# Mutating a nanobody against a bacterial PPC domain-containing protein

The target is a bacterial PPC domain-containing protein.

Target sequence: MEYKRFGQKIILRLNPGEEVTECIREVCRTEKVALGEVSGLGAACEVELGVFDTTQKKYYGKSFKGIYEIASLTGNITQQGENPYLHLHMVIGNPLDGECHGGHLNRAVISATAEIFITVIDGTAGRRMSETIGLNLIEFPQA

Starting nanobody, numbered sequentially along the chain: QVQLVESGGGLVQPGRSLRLSCAASGYTLRYELLAWYRQAPGKQRELVASIDSKGYTDYADSVKGRFTISRDNGKNTVYLQMNSLKPEDTAVYYCNVNEIDYWGQGTQVTVSS

The two are predicted to dock like this:
């Protein structure tokens, strides 16, 4: 992976075999990103996407292996303790067979390249587990 | 299909140690942020420790210096070494993968005389 910072924007280029969430976490730690937005695109060969069932409060994942375009990568960066907390969604597709899959991103292994922009926001926000909802929700700082 | 199984809990005296394990199956843990949470009776579930794929760790203040999180990618397992246990550490301990994705069933830790 290579990256460069341009003020409040950080641009990443991932190599084949690299994983999206791992690379974003590494850059966020190195660059001290406490709050930010993520957008990107690329090509992947192994992706796990999931969905949260609000009735059962349970996450269900599905793995996809093959030839996929990353049509959309979007999400945010907050903190849980001192670690970056990533909340990312992805849409993958293959126009040769009409596949299109979207969901929460668990992992994506890059087959050719991925091009990712991180917009850094001044400030902090955390995460707090909600037993009522079953998810780690954004927690805003106290005044 | 990912499954997480916690083990290693039990009843121990204050000042003793326990080692918790969380074994994953149906998925190779390599890239994921792994965490241990705990929930005492009548309290919210709280983060105890986390470890990313590069070995970077984070700890709750209440356990810093006493607990150590580690991972063994060859065994597809995450560990929590709990030293100098206190009654306040009594809780059900859960392992977690990638913030919100997967949770285990939990293992009870009870610290009592």

Every structure here is a prediction, and every effect on binding comes from a calculation on the interface rather than an experiment.

## K54Y

The first variant carries K54Y in CDR2, and the calculation disfavors it against the starting design, our initial baseline. Binder Lys54 rests against target Glu22, whereas the tyrosine variant cannot be placed reliably on the target. A flexible, positive side chain may suit that acidic neighbor better than a ring does.

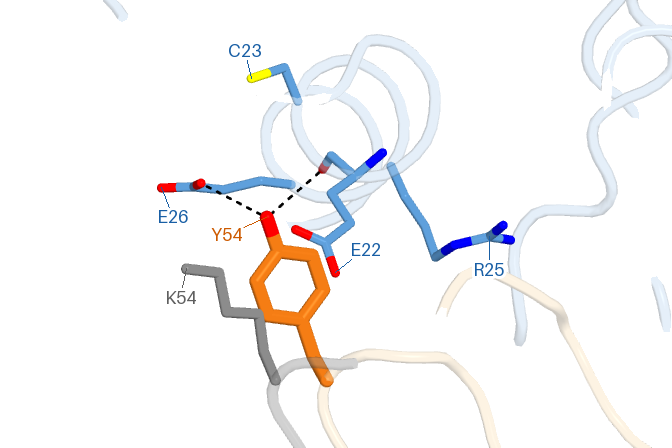
K54Y, with the old side chain in gray, the new one in orange, and target Glu22, Cys23, Arg25 and Glu26 in blue. Throughout, dashed lines are the polar contacts of just the one model drawn; the description keeps to bonds found in a majority of the models.

## L33A

L33A, in CDR1, is strongly disfavored. Binder Leu33 only grazes target Arg25, Asn83 and Pro84, yet alanine leaves no dependable model of the complex. Such light contacts don't explain the penalty, though leucine's bulk might support the surrounding binder surface.

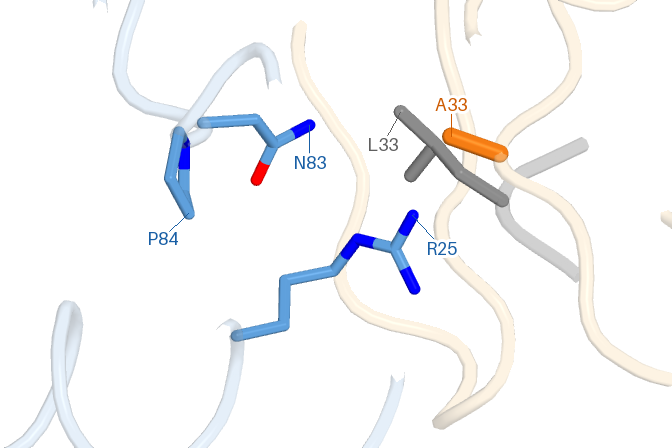
L33A beside target Arg25, Asn83 and Pro84.

## S50A

The calculation disfavors S50A in CDR2. Removing the hydroxyl from binder Ser50 removes its hydrogen bond to target Asn83, the likely cost. Some packing on target Gln80, Gly81 and Glu131 also goes, and new contacts, including those at the binder's N-terminus, do not compensate.

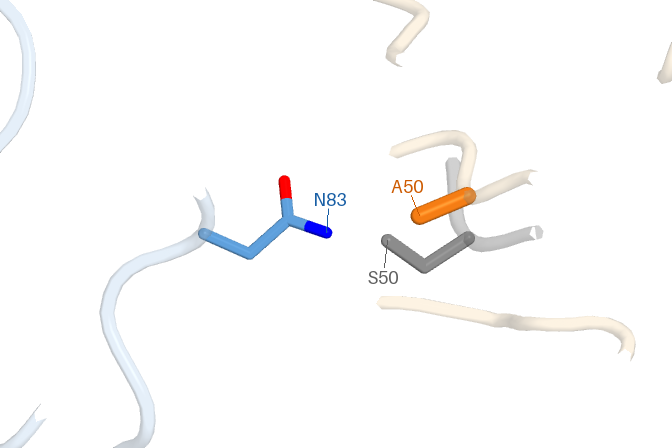
S50A next to target Asn83.

## D52I

With D52I in CDR2, the design is heavily disfavored. Binder Asp52 forms a salt bridge with target Arg29 and lies against Arg25. The variant has no reliable predicted arrangement, plausibly because a hydrophobic isoleucine offers these arginines no countercharge.

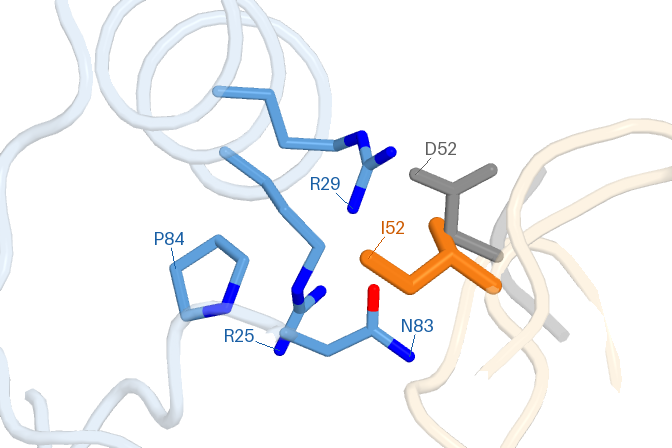
D52I among target Arg25, Arg29, Asn83 and Pro84.

## L33K, I100L and D101E

This variant combines L33K in CDR1 with I100L and D101E in CDR3. It is favored and becomes the baseline.

Where leucine made only glancing contact, binder Lys33 hydrogen bonds to the backbone of target Pro84 and packs against Arg25, despite their like charges. Binder Leu100 keeps isoleucine's contact with target His104 and adds Tyr59 and Asn106. Binder residue 101 leaves those last two for target Phe52 and Leu135. Elsewhere, target Arg107 gains a salt bridge to binder Glu32 and a hydrogen bond to the Thr28 backbone. Broader coverage probably helps, but no single mutation can take the credit.

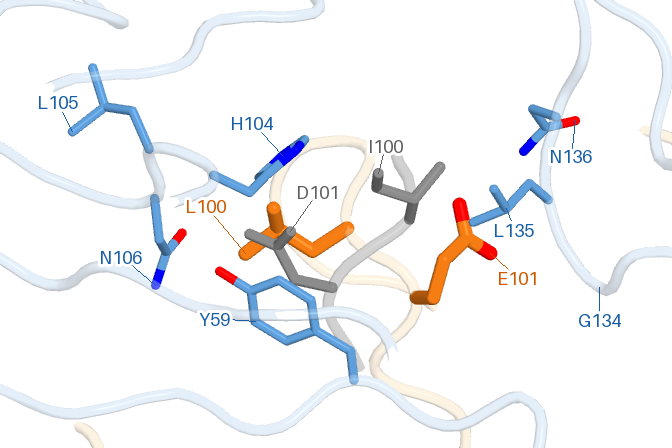
D101E and I100L with nearby target residues, including Tyr59, His104, Asn106 and Leu135.

## E101P

E101P in CDR3 is favored by the calculation and carried forward. Binder Pro101 retains glutamate's packing against target Phe52 and Leu135 and adds Tyr59, although binder Tyr27 loses a hydrogen bond to target Arg107. A compact, nonpolar ring probably suits this hydrophobic patch better than a carboxylate, and it may also stiffen the loop.

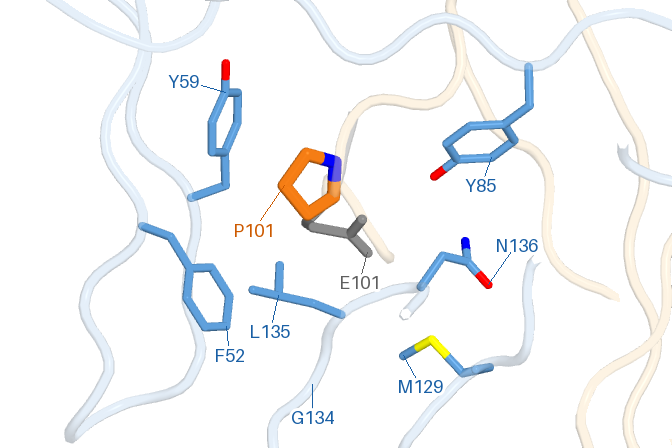
E101P and its target surroundings, including Phe52, Tyr59 and Leu135.

## E99D

The calculation favors E99D in CDR3, so it joins the baseline. Binder residue 99 gives up its salt bridge to target Arg25, keeps its packing and backbone hydrogen bond with Tyr85, and gains a hydrogen bond to the Leu86 backbone. Binder Lys33 now hydrogen bonds to target Gln80, and its charge no longer sits close to that of Arg25. Binder Gln1 and Gln39 gain contacts with target Gly61 and Glu131, respectively. The shorter acid seems to allow a fit that outweighs the lost salt bridge.

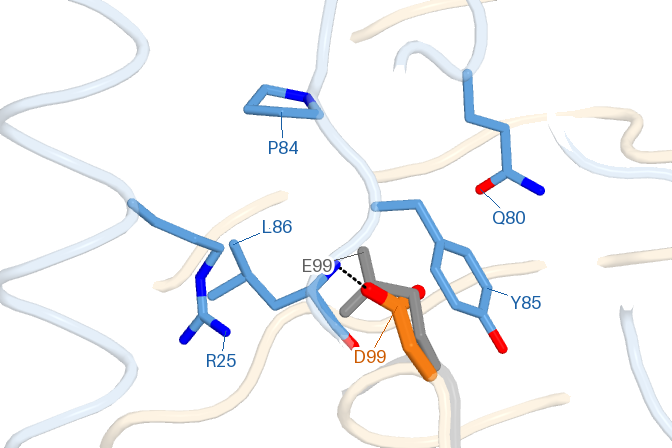
E99D with target Arg25, Gln80, Pro84, Tyr85 and Leu86.

## E32Q

E32Q in CDR1 is strongly disfavored. Glutamine is about the size of glutamate but neutral, so binder residue 32 loses its salt bridge to target Arg107. The backbone hydrogen bond from binder Thr28 to that arginine disappears too. A new salt bridge between binder Asp99 and target Arg25 doesn't rescue the variant, suggesting that the charge at position 32 helps anchor CDR1.

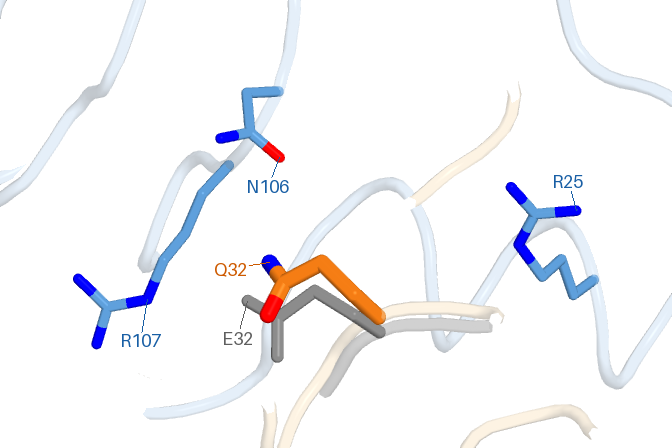
E32Q near target Arg25, Asn106 and Arg107.

## D52R, D99M and P101Y

Combining D52R in CDR2 with D99M and P101Y in CDR3 is sharply disfavored. No trustworthy complex emerges, leaving only the old contacts as clues. Arginine would put a positive charge opposite target Arg29, methionine cannot reproduce aspartate's hydrogen bond to target Leu86, and tyrosine may crowd the patch that proline occupies. Any of these could contribute.

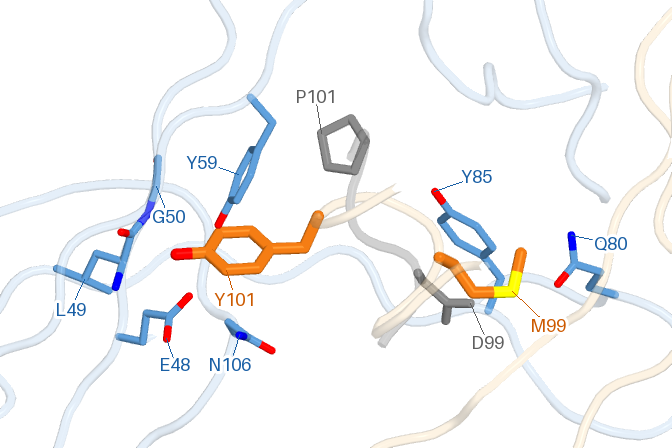
P101Y and D99M laid onto the baseline's pose, near target residues including Glu48, Tyr59, Gln80 and Tyr85.

## S50Y

The calculation strongly disfavors S50Y in CDR2. Binder Tyr50 still hydrogen bonds to target Asn83 and even adds packing there, so the local contacts don't explain the result. The ring may instead disturb the wider fit: binder Lys33 loses its hydrogen bond to target Gln80, and some packing on target Glu22 and Glu131 is lost.

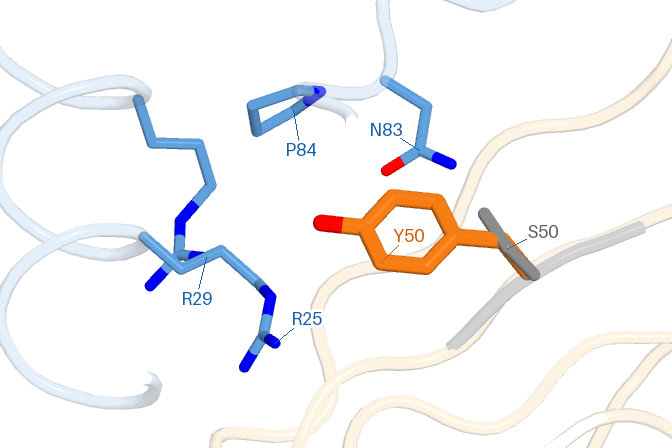
S50Y alongside target Arg25, Arg29, Asn83 and Pro84.

## L100H

L100H in CDR3 is disfavored by a wide margin. Binder His100 keeps leucine's contacts with target Tyr59 and Asn106, reaches His104, and adds a hydrogen bond to Asn106. However, binder Gln1 and Lys33 lose their hydrogen bonds to target Gly61 and Gln80. Those losses, or the cost of stripping water from a polar ring, may outweigh the local gains.

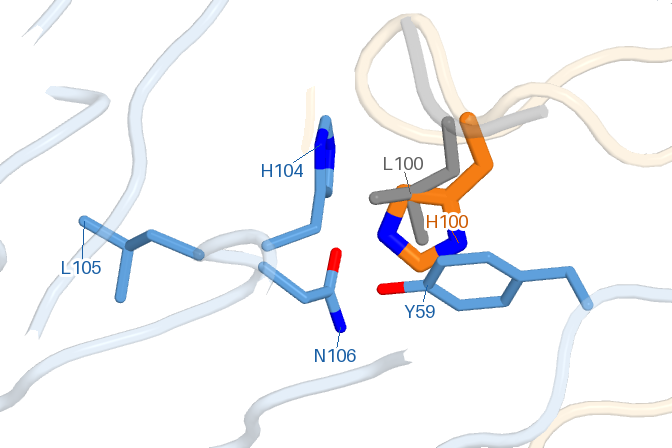
L100H with target Tyr59, His104, Leu105 and Asn106.

## D58G, P101L and Y102W

Together, D58G in CDR2 and P101L and Y102W in CDR3 are strongly disfavored. Binder Gly58 lacks aspartate's packing on the target's Gly81–Glu82 loop and its hydrogen bond to the Glu82 backbone. Binder Leu101 keeps target Tyr59 but trades Phe52 and Leu135 for His104 and Asn106, while binder residue 102 moves from target Tyr59 to Glu48 and Asn106. Both the released loop and the rearranged CDR3 are plausible causes.

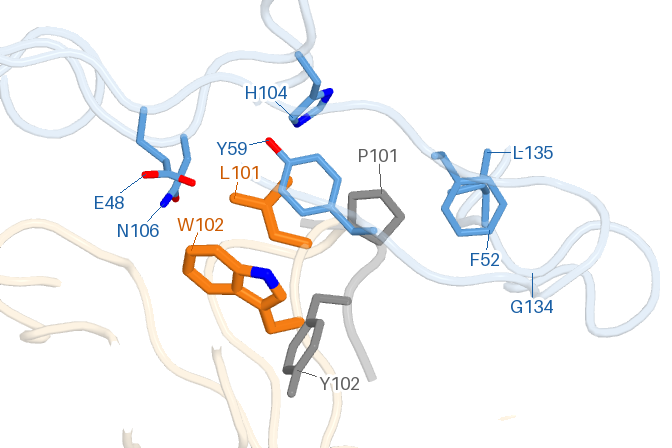
P101L and Y102W amid target residues including Glu48, Phe52, Tyr59, Asn106 and Leu135.

## K54Y on the current baseline

Made on the updated design, K54Y is strongly disfavored. Binder Lys54 now only brushes target Glu22 and Glu26, but tyrosine again prevents a reliable placement. Direct contacts explain little here, and longer-range attraction between lysine and this acidic stretch of helix may matter more.

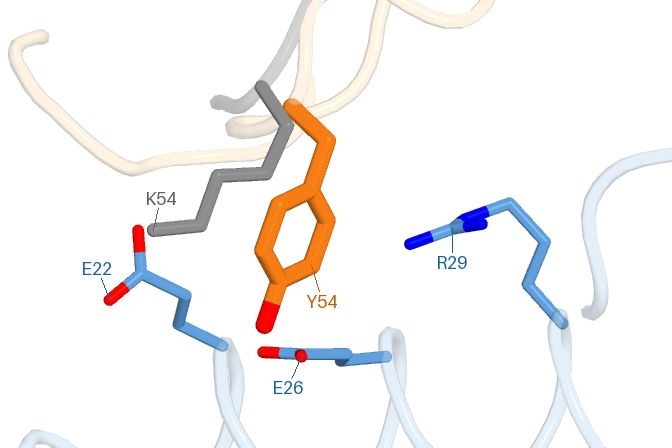
K54Y laid onto the baseline's pose, with target Glu22, Glu26 and Arg29.

## R30F, Y31I and D58G

The calculation heavily disfavors R30F and Y31I in CDR1 combined with D58G in CDR2. Binder Phe30 makes more contact than arginine did, packing against target Arg107 and hydrogen bonding through its backbone to Glu48. But binder Ile31 has no stable partner, whereas tyrosine spanned target Glu19, Glu22, Arg107 and Val109. Binder Glu32 switches its salt bridge from target Arg107 to Arg25, and position 58 again loses its Gly81–Glu82 contacts. These effects can't be separated.

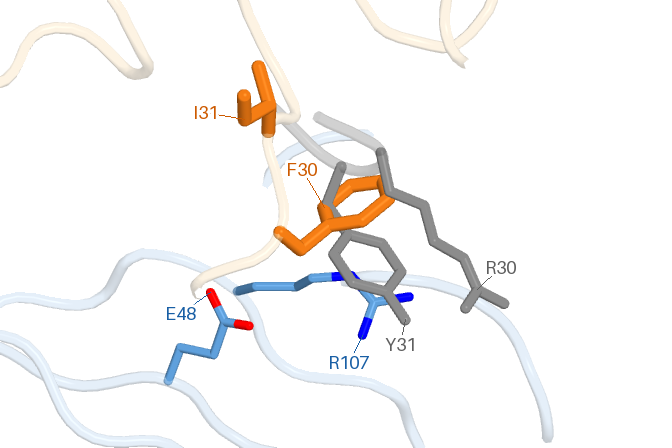
Y31I and R30F near target Glu48 and Arg107, with the old binder laid onto the new pose.

## Y31V, K33Q and Y56L

A variant with Y31V and K33Q in CDR1 plus Y56L in CDR2 is strongly disfavored. Its complex is too uncertain to interpret. The mutations put at risk the broad packing of binder Tyr31, the hydrogen bonds from Lys33 to target Gln80 and Pro84, and the contact of binder Tyr56 with target Arg29. Aromatic rings pack well against arginine, so their loss may be part of the cost.

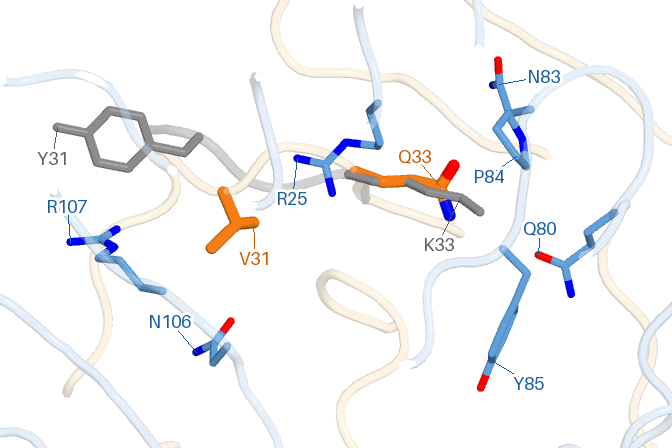
Y31V and K33Q laid onto the baseline's pose, with target residues including Arg25, Gln80, Pro84 and Arg107.

## Y31E, D58E and L100M

Y31E, D58E and L100M, one in each CDR, are sharply disfavored as a set. The modelled complex is again unreliable. Binder Glu31 would bring negative charge toward target Glu19 and Glu22, making repulsion a reasonable suspect. A longer acid at the target's Gly81–Glu82 loop, or a more flexible methionine against its Tyr59 and Asn106, could also hurt.

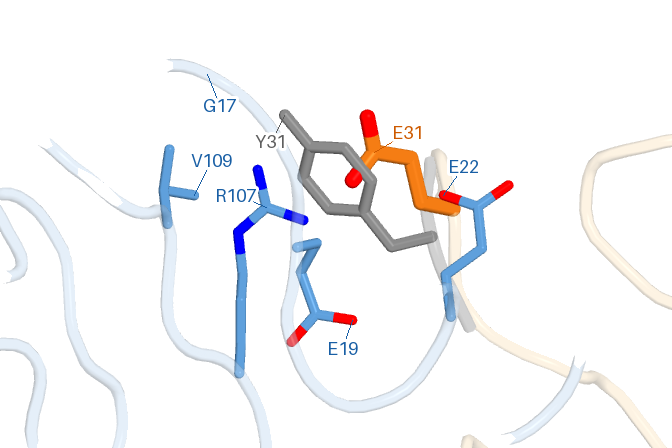
Y31E with target Gly17, Glu19, Glu22, Arg107 and Val109.

## The resulting design: L33K, E99D, I100L and D101P

The best design is the baseline reached with E99D, and the calculation strongly favors it over the start. It carries L33K, E99D, I100L and D101P, the last by way of glutamate.

Final sequence: QVQLVESGGGLVQPGRSLRLSCAASGYTLRYEKLAWYRQAPGKQRELVASIDSKGYTDYADSVKGRFTISRDNGKNTVYLQMNSLKPEDTAVYYCNVNDLPYWGQGTQVTVSS

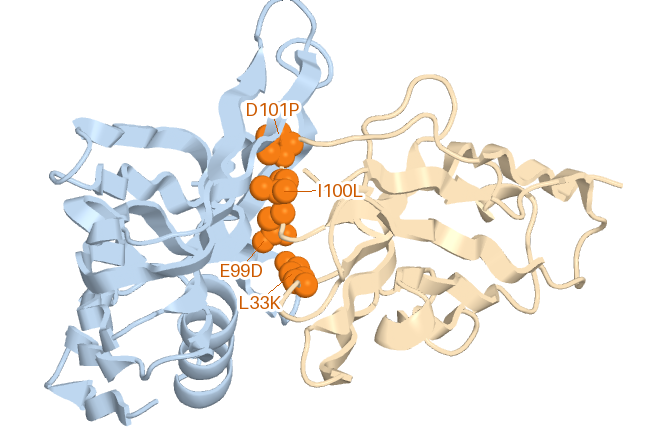
The whole final complex, with the target in pale blue, the binder in pale orange, and side chains that differ from the start as orange spheres.

## What this target wants from a binder

In CDR3, the predictions favor modestly sized nonpolar side chains: Leu100 against target Tyr59 and Asn106, and Pro101 against target Phe52, Tyr59 and Leu135. At binder position 99, aspartate is preferred to glutamate beside target Tyr85 and Leu86.

In CDR1 and CDR2, they favor complementary charge, with Glu32 opposite target Arg107, Asp52 opposite target Arg29, and Lys54 near target Glu22 and Glu26. Binder position 50 does best with serine's small side chain and hydroxyl facing target Asn83. The binder's aromatic Tyr31 and Tyr56 and hydrogen-bonding Lys33 and Asp58 also carry the modelled interface, although they were tested only in combinations.

The predictions argue against removing the acids at 32 and 52, shrinking 33 or 50 to alanine, placing tyrosine at 50 or 54, or putting histidine at 100. Extra contacts at a mutated residue are not enough to earn a better predicted result, so check what the rest of the interface gives up.